Changing a minibinder against bacterial CoA pyrophosphatase

The target, a bacterial CoA pyrophosphatase: MTLTQRLRRLHEEGHAREVEQRDESDFAGAELRPAAVLAAITERERPGFLLIHRPSNMRSHPGQVAFPGGKIDPGEDAVEAALREAHEELGIPASDVTVIGTSDVYRTGSGYAITPVIAVVPPDIELSPSPTEVAAWFEAPVDFVFDPGNHTLHSGFWQGQERRYTEILWQEHRIWGVTAGIISNLARRIAW

The starting binder, 64 residues long: MTRREKLEESLRETKEEIKKVSARLEARPKRGRTEEEDDANDKDLEDLEYLYGERHGLNRMLAQ

Structure prediction before any mutation:
Amino acid sequence: MTLTQRLRRLHEEGHAREVEQRDESDFAGAELRPAAVLAAITERERPGFLLIHRPSNMRSHPGQVAFPGGKIDPGEDAVEAALREAHEELGIPASDVTVIGTSDVYRTGSGYAITPVIAVVPPDIELSPSPTEVAAWFEAPVDFVFDPGNHTLHSGFWQGQERRYTEILWQEHRIWGVTAGIISNLARRIAW
Amino acid sequence: MTRREKLEESLRETKEEIKKVSARLEARPKRGRTEEEDDANDKDLEDLEYLYGERHGLNRMLAQ
Repeated sequence: MTLTQRLRRLHEEGHAREVEQRDESDFAGAELRPAAVLAAITERERPGFLLIHRPSNMRSHPGQVAFPGGKIDPGEDAVEAALREAHEELGIPASDVTVIGTSDVYRTGSGYAITPVIAVVPPDIELSPSPTEVAAWFEAPVDFVFDPGNHTLHSGFWQGQERRYTEILWQEHRIWGVTAGIISNLARRIAW
Repeated sequence: MTRREKLEESLRETKEEIKKVSARLEARPKRGRTEEEDDANDKDLEDLEYLYGERHGLNRMLAQ
């Protein structure tokens, strides 16, 4: 069974179940701007998610960890937007991407409704990161980031409101907040 | 540099970036902004929320 065949089966089975998902909708506004991210999985023996660090002004700190993605333009659907953003940010040609399907919308406290798009990409794909949008990229193993034993839940207060967030530590990369929340939701759907 | 020293430097830089982003937000007109100014304001608000979370996480890790 190829990785693509396995993921199509797991996606279908996972989205046929009723699953209580979590997001930041408790403090999100009523009007949410649509966005999409590409949850791209490398087709290798130990598959990984392609993740990026957004540009940052801080020398000692790489930027926020995210999936490739951005706003959905007028006339696009989530799949089209995720593919366009991944091409723009990492140079991934749409013809190299095998789309598996979308997953649960993640609503953010900052005003976005994010649709994750699960996909498979060739192993050792050559990436061309856009320096204005991407400071760095890395691959995190799916079996590590999906494992709830690697998730910690934290809470804190800022800007007058309690925040709760998931944190996943992979090597030097701190994956937390929205991105870790999306990963946690995907892990509940895809019985890896 | 030790792990603790890296965290302390990251915290210092995070605090400085919060000040810079907050200053940009405060300096911008509250109304009558161009589309480009609105986009920049939206990005600064998103960045500020992320930076506060980063500061919280760094303080937590340093307290351990």

Two binder helices met the target. The first lay against a target loop running from Asn57 to Gln64. The second reached from that loop across strands bearing the aromatic residues Tyr112, His154, Trp158 and Trp176 and the charged residues Arg163, Glu167 and Arg174.

All structures and binding changes here were computed by a prediction model, and none was measured. Each variant was built on and compared with the template, meaning the best design up to that point. Changes always refer to the binder.

Variant 1. E17S/Y50P altered both helices. Binder Glu17 had hydrogen-bonded to target Asn57 and rested against Met58, while binder Tyr50 lay on target Gln64 and Trp176. In silico, the pair should lower affinity, so it was dropped. Ser17 only grazed the target's Met58, and Pro50 no longer reached its Trp176. Proline also tends to disrupt helices, although either change could have been responsible.

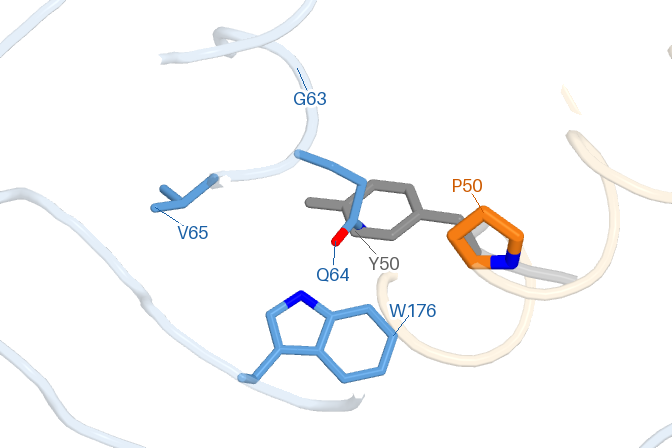
Y50P near target Gly63, Gln64, Val65 and Trp176, with the old side chain gray, the new one orange and target residues blue. Only one of the repeated predictions is pictured each time, with dashes for its possible hydrogen bonds; the text counts only contacts that most of the models share.

Variant 2. Y50W replaced the same tyrosine, which sat against target Gln64 and Trp176. Per the model, binding moved upward, and this variant became the template. Trp50 kept those partners and also reached target Met58, His61 and Gly63. The larger ring probably filled the space beside the loop more completely, burying more surface.

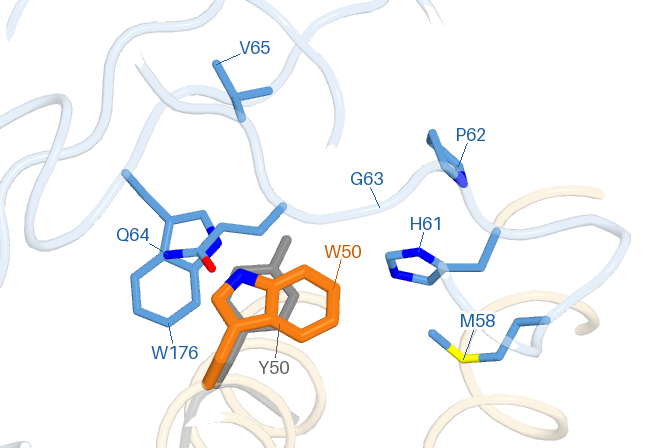
Y50W among target Met58, His61, Gly63, Gln64 and Trp176.

Variant 3. E13P/R60K changed binder Glu13, which hydrogen-bonded to the target backbone from Arg59 to His61, and binder Arg60, which hydrogen-bonded to target His154 and formed a salt bridge with Glu167. Our model estimated that binding was greatly diminished, and the template stayed. The variant could not be placed reliably on the target. Proline lacks a carboxylate to accept backbone hydrogen bonds, and lysine lacks arginine's flat guanidinium group, so both were plausible causes.

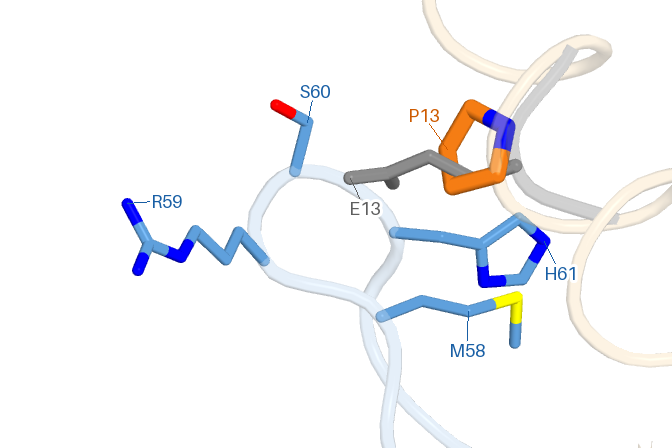
E13P laid onto the earlier design's pose, beside target Met58, Arg59, Ser60 and His61.

Variant 4. E49D/M61L altered the second helix. Binder Glu49 had hydrogen-bonded to target Trp158 and paired with Arg163, while binder Met61 merely brushed target Arg174. The pair presumably made a superior binder, as predicted, and both changes were carried forward. Asp49 kept the same partners and added a backbone hydrogen bond to target Trp158, whereas Leu61 made only glancing contacts. The shorter acid may have let the helix sit closer, but neither change was tested alone.

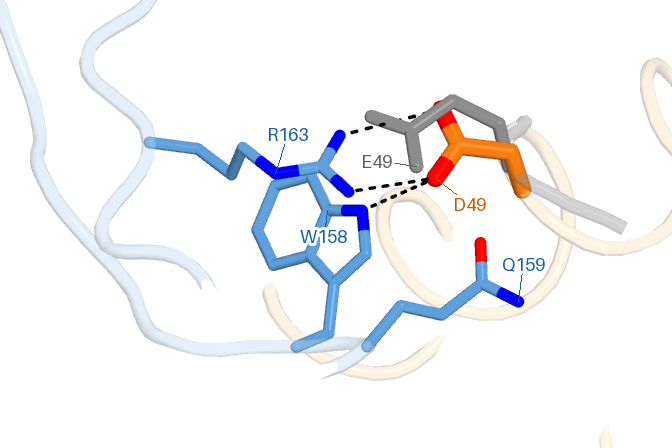
E49D with target Trp158, Gln159 and Arg163.

Variant 5. E54M replaced a binder glutamate that hydrogen-bonded to target His61 and Trp176 and formed a salt bridge with Arg174. In silico, this should sharply lower affinity, and it was discarded. The binder's new methionine nestled against target Met58, His61 and Trp176, but the polar bonds were gone. Nonpolar contact apparently could not compensate in a spot lined with hydrogen-bond donors and a positive charge.

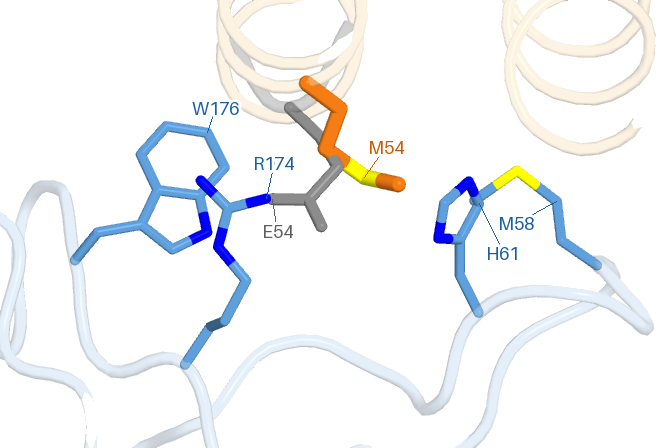
E54M among target Met58, His61, Arg174 and Trp176.

Variant 6. L61F enlarged binder Leu61, which lightly touched target Glu167, Leu169 and Arg174. Per the model, binding moved downward, so leucine stayed. Phe61 lay more fully against target Leu169 and Arg174, while the backbone hydrogen bond between binder Asp49 and target Trp158 disappeared. The ring may have nudged the helix, though the contacts gave no clear explanation.

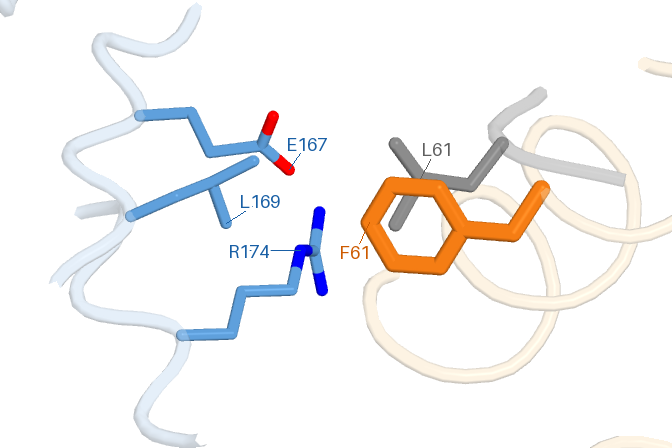
L61F beside target Glu167, Leu169 and Arg174.

Variant 7. D39E lengthened binder Asp39, which had no lasting contact with the target. Our model estimated that binding was essentially unchanged, and the template was retained. Glu39 likewise found no partner, although binder Glu46 gained a salt bridge to target Arg33. Exchanging one acid for another off the contact surface probably mattered little.

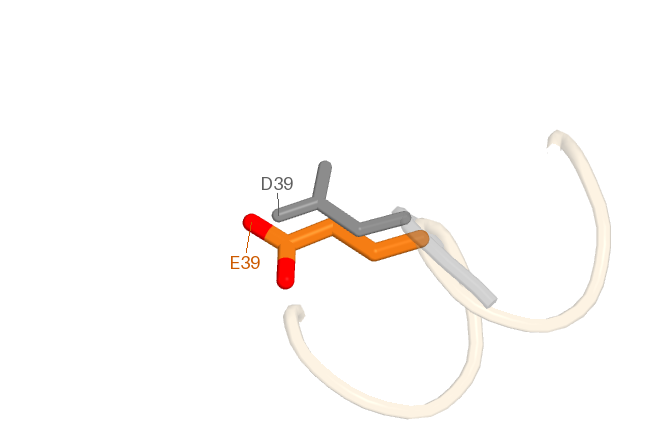
D39E, with no target residue near enough to be drawn.

Variant 8. D49N/E54F removed two binder acids. Asp49 had engaged target Trp158 and Arg163, and Glu54 had engaged target His61, Arg174 and Trp176. The predicted result was a far inferior binder, which was set aside. No dependable binding arrangement emerged. Neither replacement could form a salt bridge, and variant 5 suggested that losing Glu54 might have been enough by itself.

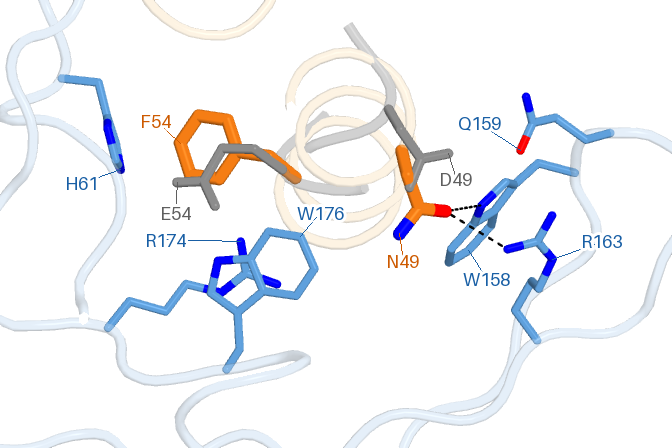
D49N/E54F near target His61, Trp158, Arg163, Arg174 and Trp176.

Variant 9. R60E reversed the charge of binder Arg60, which lay on target His154 and paired with Glu167 but also sat near the positive Arg174. In silico, the reversal should reduce affinity substantially, and it was not kept. Glu60 had no steady hold on the target, and binder His56 lost its hydrogen bond to target Tyr165. Arginine's favorable contacts apparently outweighed any repulsion, and target Glu167 may have pushed the new acid away.

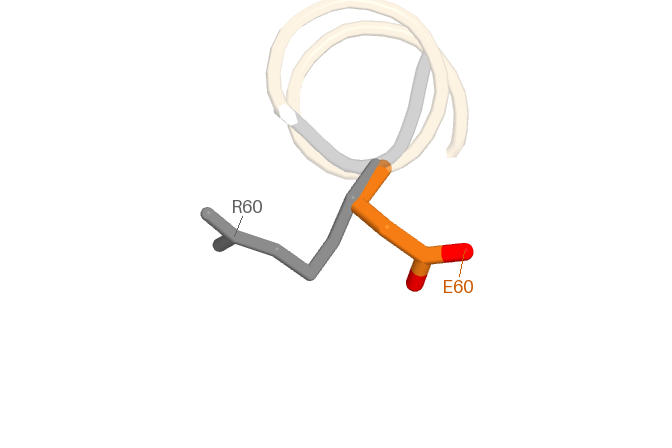
R60E, with the old binder laid onto the new pose and no target residue close enough to draw.

Variant 10. S10N/R60F changed binder Ser10, which rested on target His61, and binder Arg60, the partner of target His154 and Glu167. Per the model, binding moved steeply downward, leaving the template in place. Asn10 still touched target His61. Phe60 lay against target His154 without the hydrogen bond or salt bridge, which suggested that a flat side chain was insufficient there, although S10N may have contributed.

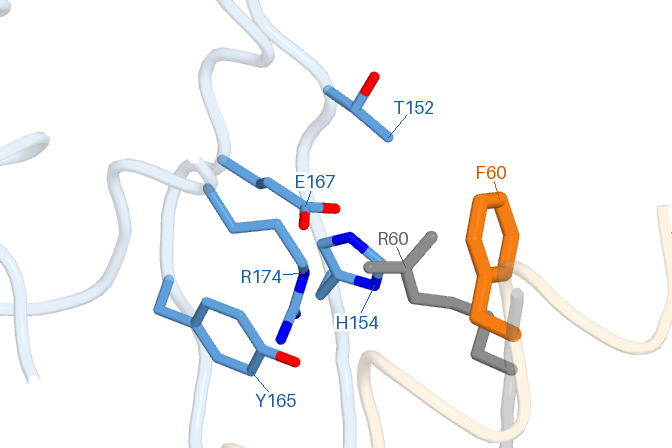
R60F near target His154, Tyr165, Glu167 and Arg174.

Variant 11. T14V/L61K changed two lightly engaged binder residues. Thr14 skimmed target Met58 and His61, and Leu61 skimmed target Glu167, Leu169 and Arg174. Our model estimated that the pair boosted binding, and it became the template. Val14 settled against target Met58 and His61, while Lys61 sat near the like-charged target Arg174. Elsewhere, binder Ser10 hydrogen-bonded to target His61, binder Leu58 touched the same residue, and binder Asp39 paired with target Lys71. Trading threonine's hydroxyl for a methyl plausibly suited the methionine, but the credit could not be divided.

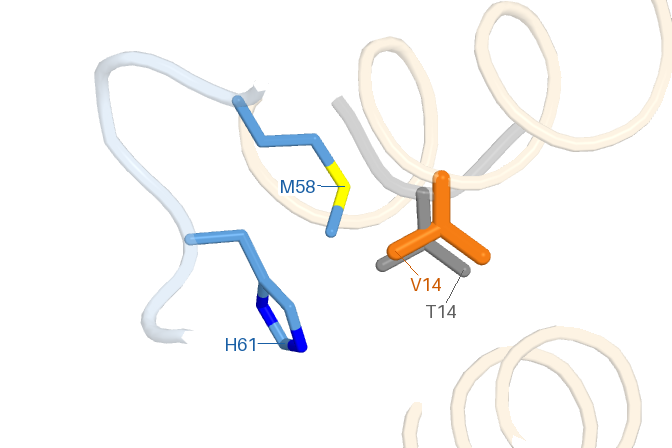
T14V against target Met58 and His61.

Variant 12. E13K/R60K put lysines in place of binder Glu13, which held the target loop's backbone, and binder Arg60, which still bonded to target His154 but no longer to Glu167. This presumably made the binder far inferior in the model, and it was dropped. No trustworthy pose was found. Lysine cannot accept hydrogen bonds as Glu13 did, but R60K was also present in variant 3 and could have explained both results.

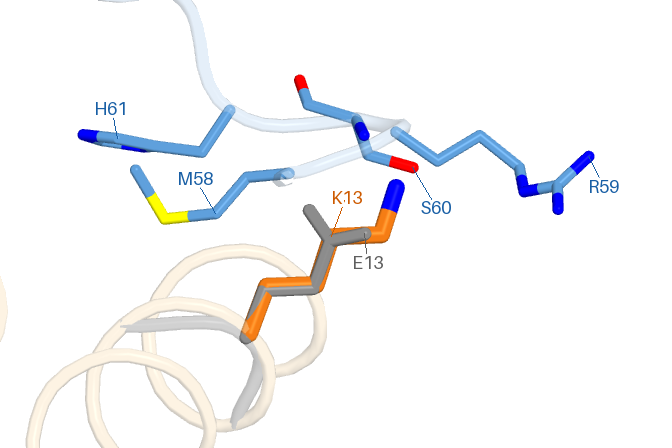
E13K laid onto the earlier design's pose, beside target Met58, Arg59, Ser60 and His61.

Variant 13. D42N/K43D changed binder Asp42, which formed a salt bridge with target Arg33, and binder Lys43, which sat near the like-charged target Arg54. In silico, the pair should leave affinity about the same, so the template stood. Asn42 still touched target Arg33, Asp43 grazed target Tyr112, and binder Glu46 let go of that tyrosine. Lost attraction and relieved repulsion may have cancelled, or this edge may have contributed little.

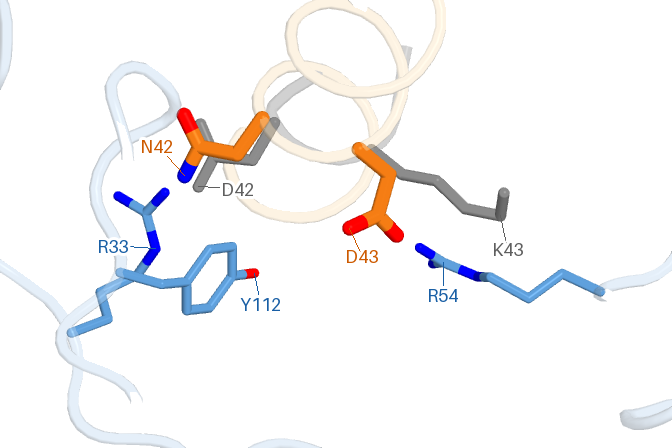
D42N/K43D near target Arg33, Arg54 and Tyr112.

Variant 14. D47R/E54L replaced binder Asp47, paired with target Arg54, and binder Glu54, bonded to target His61, Arg174 and Trp176. Per the model, binding fell a long way, and neither change was kept. Arg47 hydrogen-bonded to the backbone of target Ser56, and Leu54 touched only target Trp176. The lost salt bridges were a likely cause, consistent with the effect of E54M alone.

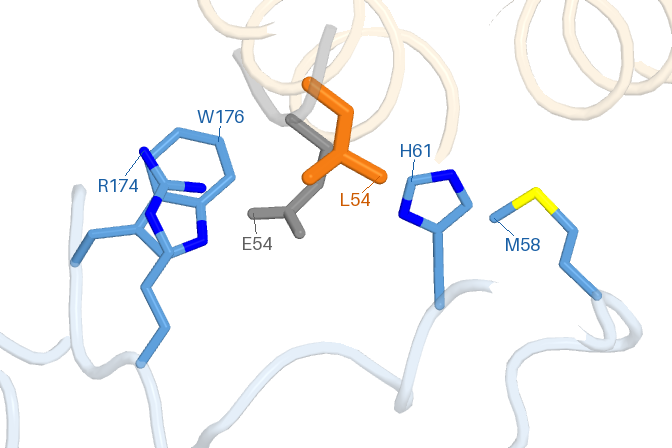
E54L among target Met58, His61, Arg174 and Trp176.

Variant 15. D49I/R60Y changed binder Asp49, bonded to target Trp158 and Arg163, and binder Arg60, bonded to target His154. Our model estimated a severe loss of binding, and the template remained. Ile49 made only faint contacts, while Tyr60 lay on target His154 without a hydrogen bond. Both positions had given up polar interactions, so either could have driven the decline.

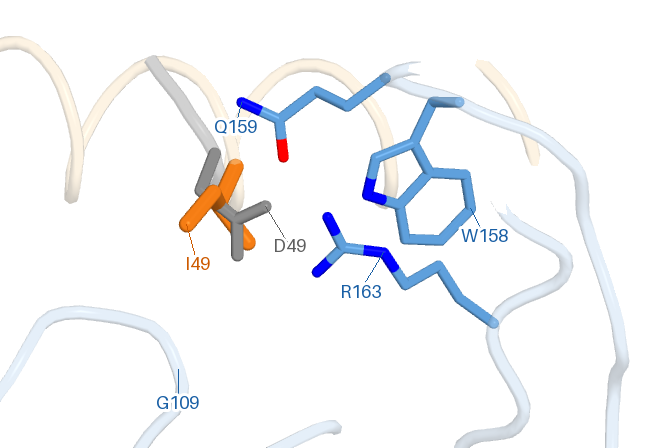
D49I near target Gly109, Trp158, Gln159 and Arg163.

Variant 16. S10M/L58Q changed two binder residues flanking target His61: Ser10 hydrogen-bonded to it, and Leu58 leaned on it. The binder was predicted to be far inferior to the template and was discarded. Met10 touched target Ser60 and His61 without the hydrogen bond, Gln58 lost contact, and binder Val14 slipped off the histidine. The snug fit around that residue had probably been disturbed.

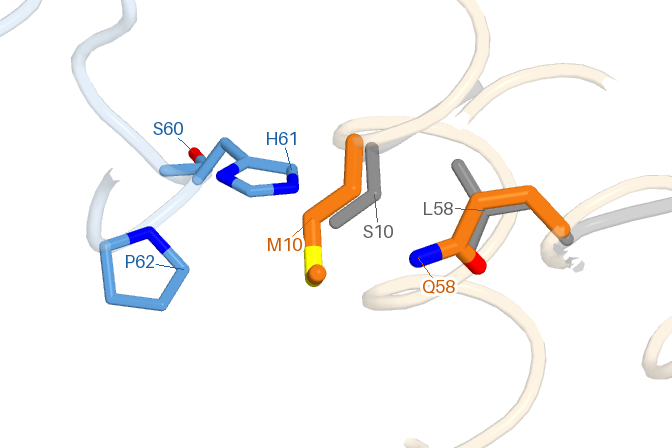
S10M/L58Q around target Ser60, His61 and Pro62.

Variant 17. D39S/D49N neutralized binder Asp39, paired with target Lys71, and binder Asp49, bonded to target Trp158 and Arg163. In silico, this should greatly lower affinity, so both acids stayed. The binder adopted a different pose, with Ser39 out of contact and Asn49 against target Thr98 and Val99. Earlier templates had held their pose without the bridge from Asp39, making the lost charge at position 49 the likelier cause.

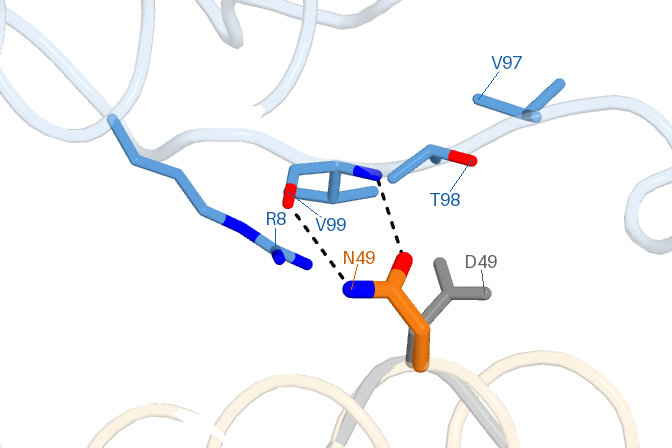
D49N near target Arg8, Val97, Thr98 and Val99, with the old binder laid onto the new pose.

Variant 18. E13D/E54N shortened binder Glu13, which held the target backbone from Arg59 to His61, and binder Glu54, which bonded to target His61, Arg174 and Trp176. Per the model, binding moved far downward, and the template was kept. Asp13 lost the backbone bond to target His61. Asn54 hydrogen-bonded to the same partners as before but could not form a salt bridge. Reach at position 13, charge at position 54, or both probably mattered.

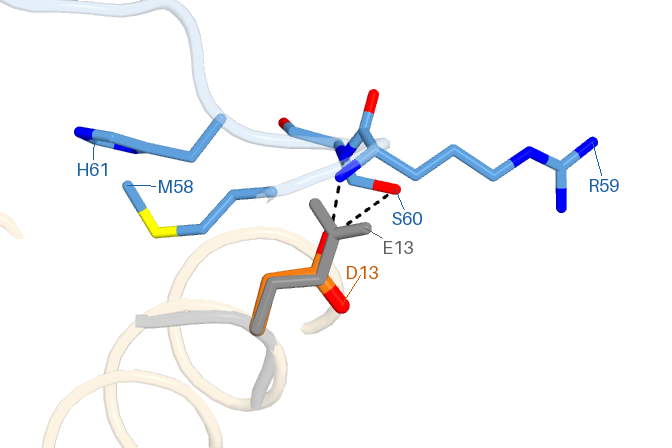
E13D beside target Met58, Arg59, Ser60 and His61.

The best design overall was variant 11, which differed from the start by T14V/E49D/Y50W/M61K. It had a confidently modelled interface and was predicted to bind far better than the starting binder.

Its sequence: MTRREKLEESLREVKEEIKKVSARLEARPKRGRTEEEDDANDKDLEDLDWLYGERHGLNRKLAQ

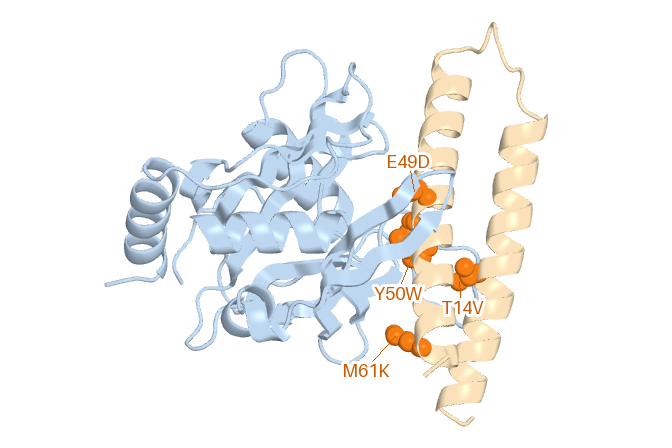
The final complex, with the target pale blue, the binder pale orange and side chains that differ from the start as orange spheres.

For this target, the predictions favored a large aromatic at binder position 50, with tryptophan fitting between the target's loop and Trp176. They also favored glutamate at 54, facing target His61, Arg174 and Trp176, and arginine at 60, against target His154. Each of these preferences was supported by a single change.

On evidence from paired changes, the predictions favored a short acid at binder position 49 for target Trp158 and Arg163, and glutamate at 13 for the loop backbone. Around target His61, they favored serine at 10 and nonpolar valine and leucine at 14 and 58. Binder Tyr52 and His56 lay against target Trp158 but were never varied, while positions 39, 42 and 43 tolerated some changes.

The predictions argued against removing the charges at binder positions 49, 54 and 60, placing proline in the contacting helices, or putting phenylalanine at 61. Added nonpolar contact was favored where it left the polar interactions intact, and disfavored where it replaced them.